# Nanobody substitutions against a GIY-YIG nuclease family protein

The target, a GIY-YIG nuclease family protein from Bacillota: MKTSSERKRELREQYKLMRPDMGIFAVICKPNSRYYLETTENLRGAMNSTEFKLNAGMHPKKALQKDWSEFGSEEFEIRILEQIEPDDMDESRAGYEDDLALLKIVWIERLTGENIELY

The starting nanobody: AVQLQASGGGFVQPGGSLRLSCAASGFTSSGDAINWFRQAPGKEREFVSEISWLFGKTYYADSVKGRFTISRDNSKNTVYLQMNSLRAEDTATYYCAKGNRDILGRLVIDYWGQGTQVTVSS

Backbone model:
């Protein structure tokens, strides 16, 4: 039977391993240089889920799904564009939704300023 | 147009302190970052510190961690480099530089300011 102190240490260790991996990633169609952008609190999970959906023909963005199926997955790149590291000492921060929304606005402006079409 | 004006260099004894300033204007991208680099005679230019404009995240070279602090004052569009516990090895020309992310998310330096000399006398 574990002591309260041992259990508290185990929960702390589990929390460290769950460190947020948040930011914005893109699925880039190389033939037409078109970007799909997604922000997320879990970059690894969202990138994997997106690739799975695209391979299965199940992605909700129909134009992206059409190009993926038509050109093939090898003509696309899935990449992290920018990460946000949470502030470990600011537990009272209202939420990372606002930071992720701002990050997406910045990236939309950057890409459209370079005449990149978005999905 | 982007303008970067670095100042605050000078002569200081080992163990002393100095604060550099980088006045920045002409930013048009919220993804900008301000960097400090330095170059000693006969050496390659090396990274010192960075602060991101949007989120204020800071980064430091290992050689200066704990001694140097980068900060910004948005009301003055100015970035500071507070240098404490200075050593002879910190003698260099210090440059501020503007970085931005390209469409692949890579940080690229697209503007360099004039350098300011820091000399730590032995």
């Amino acid at each position: 039977m574990k002591t309260s102190s041992e259990r508290k240490r185990e929960l702390r260790e589990q929390y460290k391993l769950m460190r947020p991996d948040m930011g914005i990633f893109a699925v880039i169609c190389k033939p037409n240089s078109r970007y799909y952008l997604e922000t997320t609190e879990n970059l690894r999970g969202a990138m994997n889920s997106t690739e799975f959906k695209l391979n299965a023909g199940m992605h909700p963005k129909k134009a992206l799904q059409k190009d993926w199926s038509e050109f093939g997955s090898e003509e696309f790149e899935i990449r992290i564009l920018e990460q946000i590291e949470p502030d470990d000492m600011d537990e009272s921060r209202a939420g990372y939704e606002d930071d992720l929304a701002l990050l997406k606005i910045v990236w939309i402006e950057r890409l459209t300023g370079e005449n990149i079409e978005l999905y | 147009a982007v303008q970067l004006q670095a100042s605050g260099g000078g002569f200081v004894q080992p163990g002393g302190s100095l604060r550099l300033s980088c006045a920045a204007s002409g930013f048009t991208s919220s993804g900008d970052a301000i960097n400090w680099f330095r170059q000693a005679p006969g050496k390659e230019r090396e990274f010192v510190s960075e602060i991101s404009w949007l989120f204020g995240k800071t980064y430091y070279a290992d050689s200066v961690k704990g001694r140097f602090t980068i900060s910004r004052d948005n009301s003055k569009n100015t970035v500071y480099l507070q240098m404490n516990s200075l050593r002879a090895e910190d003698t260099a020309t210090y440059y501020c530089a503007k970085g931005n992310r390209d469409i692949l998310g890579r940080l690229v330096i697209d503007y360099w300011g004039q350098g300011t000399q820091v000399t730590v006398s032995s």

The site combines a helical target surface, from D99 to E114, with strand residues including Y35 and R79 to E82, and nearby loops. The nanobody's CDR2 sits against target I84, E85 and the helix around L102, while CDR3 spans the helix and strands. Numbering is sequential along each chain and follows no antibody scheme.

All structures and binding changes here are computed predictions, not measurements. Each mutant is built on, and compared with, the best design so far, called the reference.

## CDR2 and CDR3 around the acidic stretch

The first mutant combines K57R and D110E. Binder K57 hydrogen bonds to the backbone of target E85, while binder D110 has no steady contact. Predicted affinity decreases sharply, and the nanobody cannot be placed reliably. Both substitutions preserve charge, so charge alone seems a poor guide to what is tolerated.

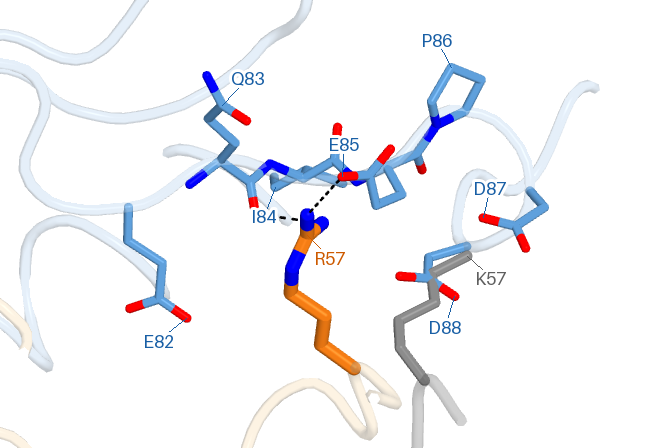
K57R near target I84 and E85, with the old side chain gray, the new one orange and target residues blue. Throughout, dashed lines are the polar contacts of just the one model drawn; a bond that most other predictions lack is treated as absent in the text.

Next come R101H and G105F in CDR3. Binder R101 packs against target E82 and W107, forms a salt bridge with E82 and makes a backbone hydrogen bond to R110; binder G105 grazes target L81 and W107. This mutant is predicted to bind far more weakly, with no dependable structure. A shorter, mostly neutral histidine could lose the salt bridge, and phenylalanine may crowd the loop.

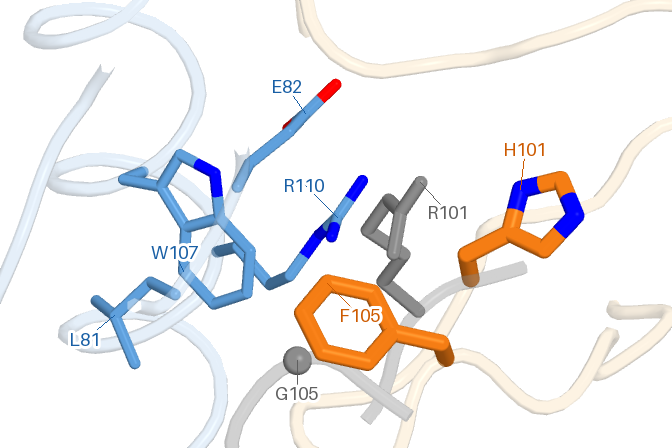
R101H and G105F beside target L81, E82, W107 and R110.

## The helix face and its neighbors

S30L and L54V alter two helix contacts: binder S30 brushes target V106, and binder L54 rests on target L102. Predicted affinity increases, making this the reference. L30 packs against target E109 and makes a backbone hydrogen bond to it, V54 has no steady contact, and binder K65 gains a salt bridge to target E85. The gains plausibly outweigh the lost packing, though neither substitution is tested alone.

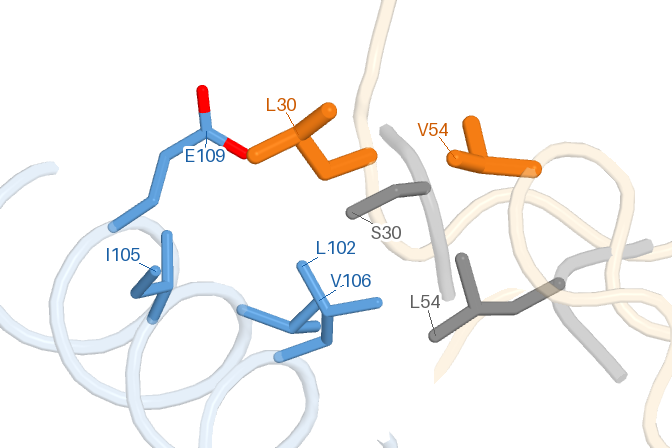
S30L and L54V along target L102, I105, V106 and E109.

L30S is then paired with I103P. Binder L30 holds target E109, while binder I103 lies against target L111 and E114 and makes a backbone hydrogen bond to Y35. Predicted affinity decreases greatly, and no reliable complex emerges. Losing the leucine's packing may contribute, but that cannot be separated from the effect of proline.

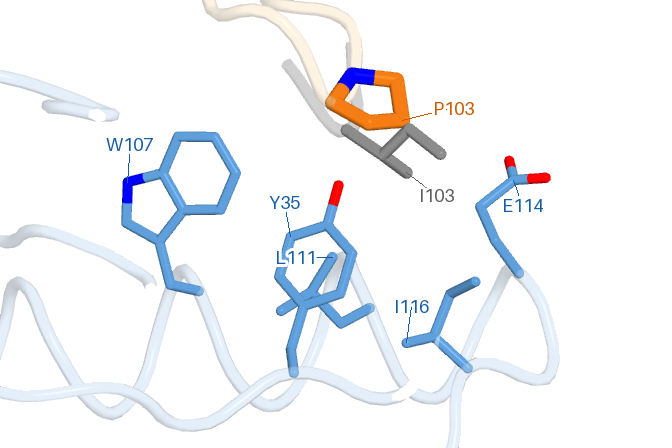
I103P laid onto the earlier pose, near target Y35, L111 and E114.

Another mutant carries L30I and Y59L, replacing the leucine on target E109 and a tyrosine that hydrogen bonds to the backbone of target Q83. Predicted affinity is essentially unchanged, so the reference stays. I30 contacts target V106 and E109, L59 meets target E85, and binder E50 comes close to the like-charged target E82. Added packing may offset that repulsion and the lost hydrogen bonds.

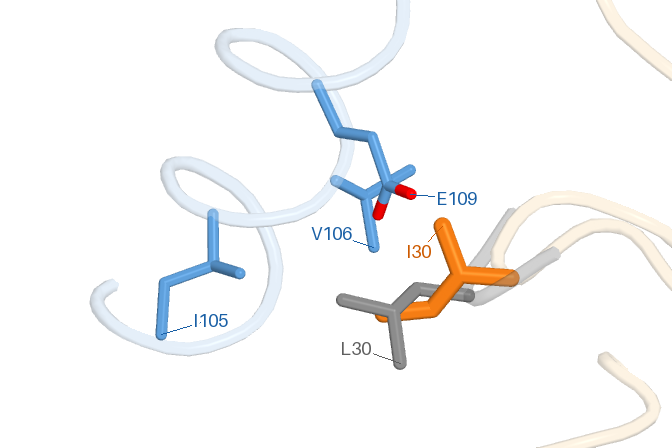
L30I beside target I105, V106 and E109.

## The strand edge and nearby polar contacts

L104F and G105L change adjacent CDR3 residues. Binder L104 packs against target R79 and makes a backbone hydrogen bond to it, while G105 only skims target L81 and W107. The mutant is predicted to bind more weakly. L105 reaches target E82 and W107, but the nanobody shifts and F104 has no steady partner. Despite new helix contacts, binder K57 and K65 lose their polar bonds to target E85, and binder N100 its bond to target R110. Bulk at 105 may force this move.

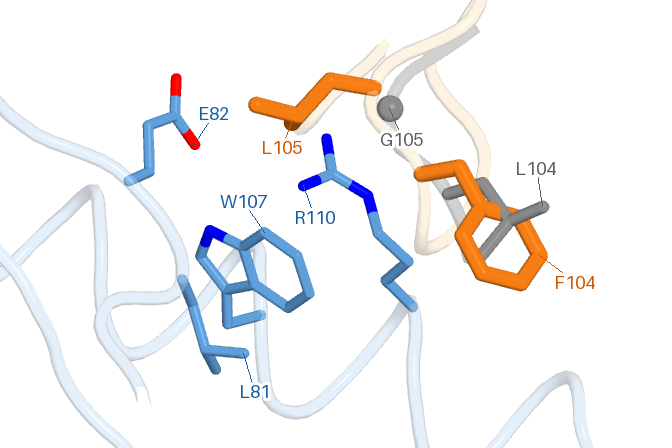
G105L and L104F near target E82 and W107, with the old binder laid onto the new pose.

K57R returns alongside N100V. In this reference, binder K57 touches target I84, bonds to the E85 backbone and forms a salt bridge with D99; binder N100 hydrogen bonds to target R110. A large decrease in predicted affinity follows, without a trustworthy pose. Valine cannot reproduce asparagine's side-chain hydrogen bonding, which is one possible cause.

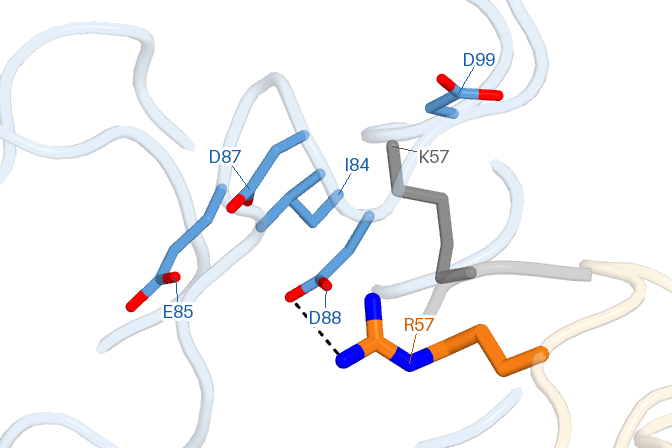
K57R among target I84, E85 and D99.

L104H and G105V revisit the leucine on target R79 and the glycine near target L81 and W107. Predicted binding is much weaker. V105 lies against W107, but H104 has no steady contact and the nanobody shifts. It gains contacts with target I105 and E109 while losing polar links to E85 and R110. Glycine may permit a close approach or backbone turn that branched valine does not.

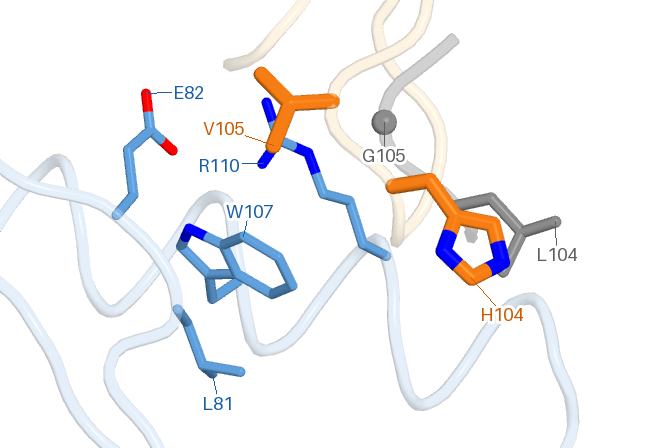
L104H and G105V near target L81 and W107, with the old binder laid onto the new pose.

T58I and R101V replace a threonine that grazes target D87 and the arginine engaging target E82, W107 and R110. Predicted affinity decreases. V101 packs against W107 and R110 and keeps the backbone hydrogen bond, but the E82 salt bridge is gone. I58 makes no steady contact, and binder K57 loses its bond to target E85. The missing polar interactions probably cost more than valine's packing returns.

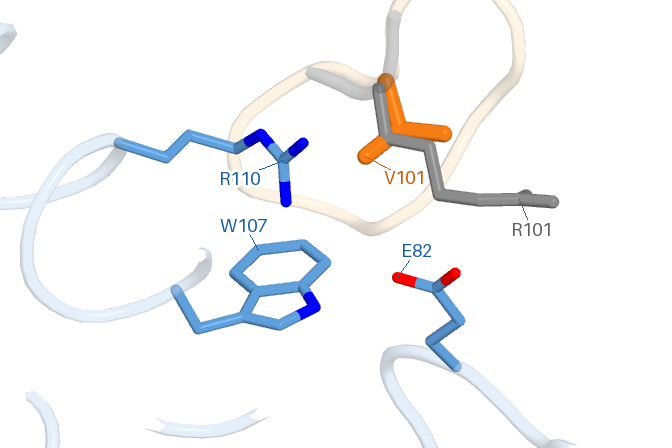
R101V facing target E82, W107 and R110.

## CDR3 between Y35 and W107

K57R and I103P now appear together. Binder K57 contacts target I84, E85 and D99, and binder I103 contacts target Y35, L111 and E114. The mutant is predicted to bind more tightly and becomes the reference. R57 retains the I84 packing and D99 salt bridge, though not the E85 bond. P103 keeps isoleucine's contacts and adds target I116, while binder R101 gains packing against target R110.

Proline may hold the loop in a suitable shape. Both substitutions also occur in mutants predicted to bind far more weakly, so their effects either depend on context or are outweighed there by their partners.

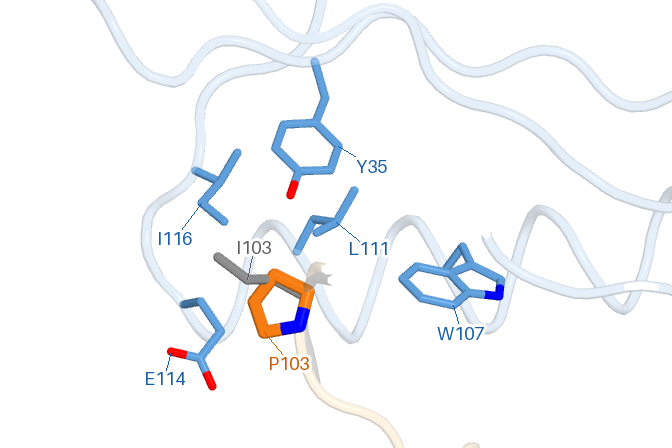
I103P beside target Y35, L111, E114 and I116.

P103A and L104N change that proline, which lies on target L111, E114 and I116, and the leucine on target R79. The result is a decrease in predicted affinity. A103 keeps only the backbone bond to target Y35, N104 touches R79 without its backbone bond, and binder R101 loses packing against target E82. Alanine is probably too small to cover this patch, and asparagine may suit the aliphatic stem of R79 less well.

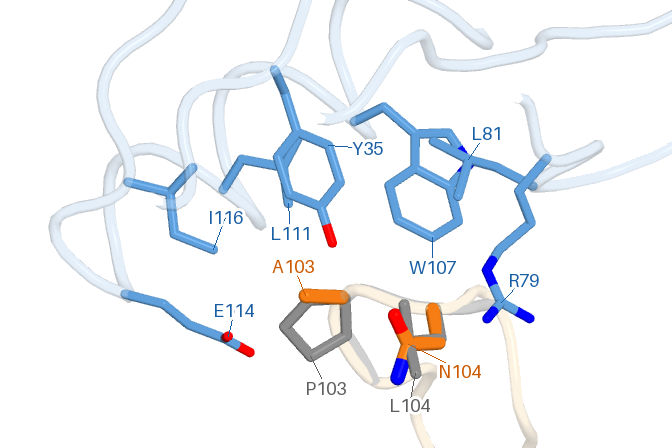
P103A and L104N near target Y35, R79, L111 and I116.

With L104Y and G105L, the residues replaced are again the leucine on target R79 and the glycine beside target L81 and W107. Predicted affinity decreases steeply, leaving no credible placement. Crowding at 105 would fit the earlier mutants, although tyrosine could also contribute.

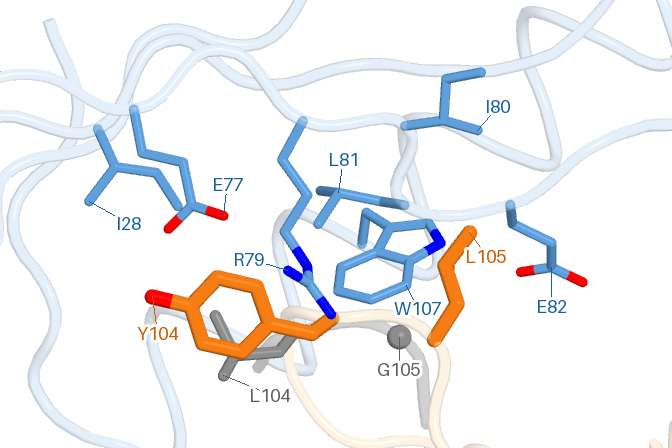
G105L and L104Y laid onto the earlier pose, near target R79, L81 and W107.

R101K and L104F exchange the arginine paired with target E82 and the leucine against target R79. This mutant is predicted to bind about as tightly as the reference and is not carried forward. K101 reproduces the arginine's contacts, including the salt bridge. F104 keeps both R79 interactions and adds target I28. Phenylalanine fits here with binder G105 intact, which suggests that G105L was the trouble in their earlier pairing.

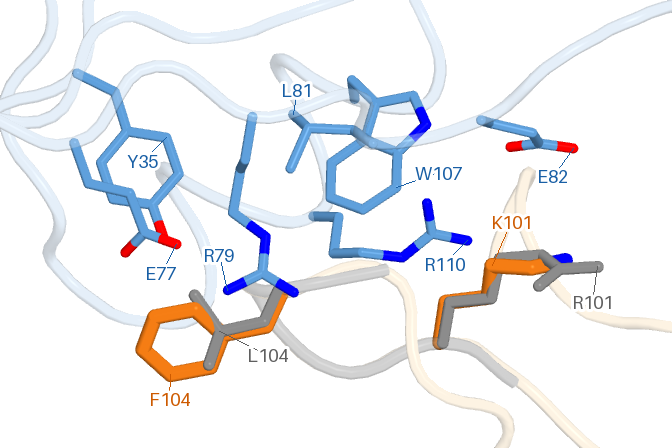
R101K and L104F with target R79, E82, W107 and R110.

R101L and R106D replace two binder arginines, the first engaging target E82, W107 and R110, the second lightly touching target R79. Predicted binding becomes far weaker, and the complex is too uncertain to read. Removing the salt bridge and adding negative charge near acidic target residues is a plausible explanation.

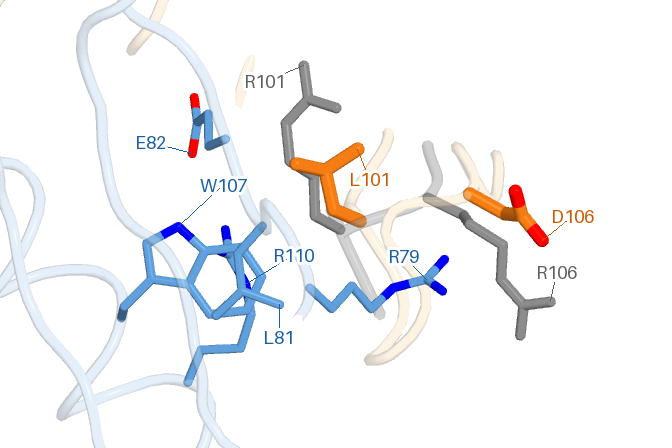
R101L and R106D laid onto the earlier pose, near target R79, E82 and W107.

## Around R110 and the CDR2 flank

G31H comes with F55L. Binder G31 skims target V106, E109 and R110, while F55 in this reference covers target L102 and V106. Predicted affinity decreases sharply. H31 packs against V106 and R110, with a backbone bond to R110, and L55 contacts target D99 and L102. Meanwhile, binder L30 loses its bond to target E109, and binder R101 its packing against R110. Histidine may disturb its neighbors, or leucine may cover the helix less well than an aromatic ring.

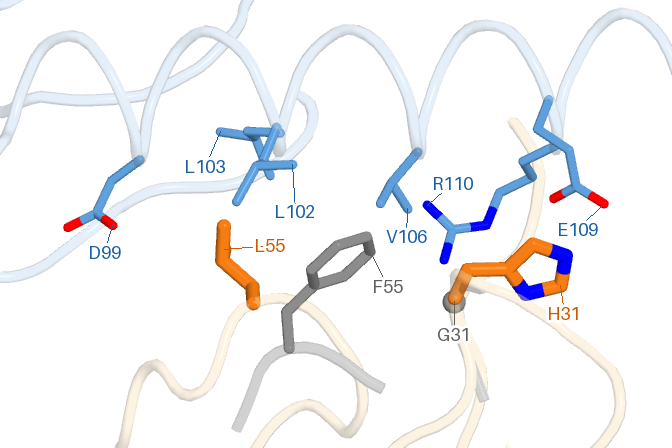
G31H and F55L along target D99, L102, V106 and R110.

D102E and P103L alter an aspartate that brushes target W107 and R110, and the proline contacting target Y35, L111, E114 and I116. The mutant is predicted to bind much more weakly, with no reliable arrangement. Two larger, more flexible residues might disrupt the CDR3 turn.

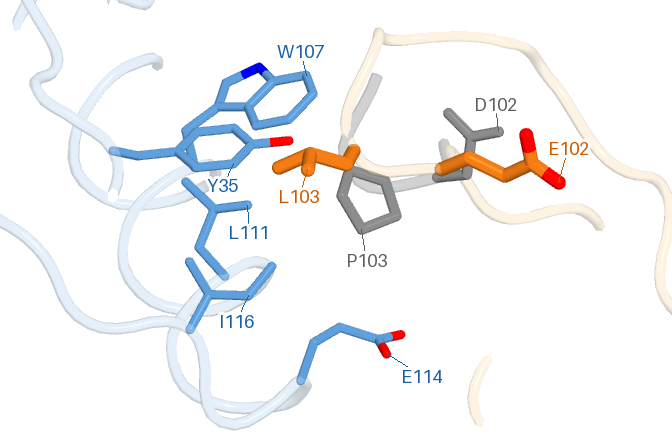
P103L and D102E laid onto the earlier pose, near target Y35, W107 and E114.

I34L and Y59R change a CDR1 residue with no steady contact and a tyrosine that hydrogen bonds to target E82 and the Q83 backbone. Predicted affinity increases, and both substitutions are kept. Neither new residue contacts the target steadily, and binder P103 loses its packing against target L111, so the contacts do not explain the gain. Longer-range attraction between arginine and target E82 and E85 is only a possibility.

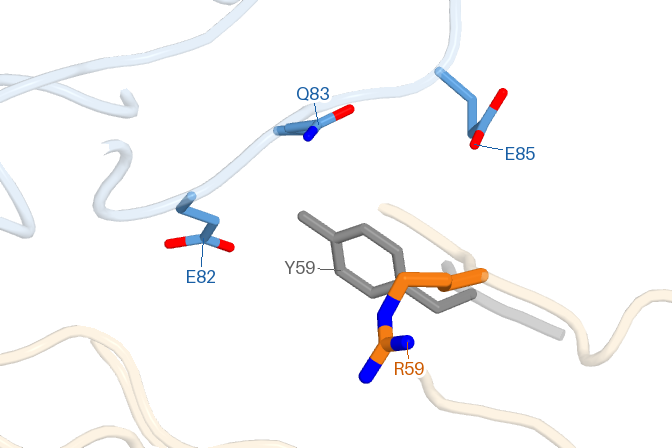
Y59R near target E82, Q83 and E85.

## The whole interface

The best design overall carries S30L, I34L, L54V, K57R, Y59R and I103P. Its interface is confidently modelled, and it is predicted to bind far more tightly than the start.

Its sequence: AVQLQASGGGFVQPGGSLRLSCAASGFTSLGDALNWFRQAPGKEREFVSEISWVFGRTRYADSVKGRFTISRDNSKNTVYLQMNSLRAEDTATYYCAKGNRDPLGRLVIDYWGQGTQVTVSS

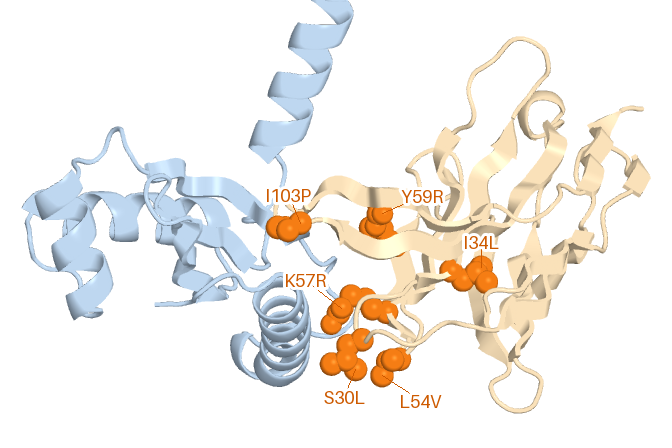
The final complex, with the target pale blue, the binder pale orange and side chains that differ from the start as orange spheres.

The predictions favor a CDR3 anchored by backbone hydrogen bonds to target Y35, R79 and R110. Within that loop, they favor a long positive side chain at 101, arginine or lysine, to pair with target E82 and lie against W107. Binder N100 supplies a polar partner for target R110, proline at 103 fits against target E114 and I116, and leucine or phenylalanine at 104 covers target R79.

Elsewhere, the favored pattern is an aliphatic residue at binder 30 against target E109, aromatic F55 over target L102 and V106, and a long basic residue at 57 beside target I84.

The predictions argue against replacing binder G105, removing the charge at 101, shrinking 103, or enlarging G31 while trimming F55. Because the substitutions come in pairs, these preferences are inferences. Judge any added contact by what happens around it, since several mutants gain local packing while losing hydrogen bonds elsewhere and are predicted to bind more weakly.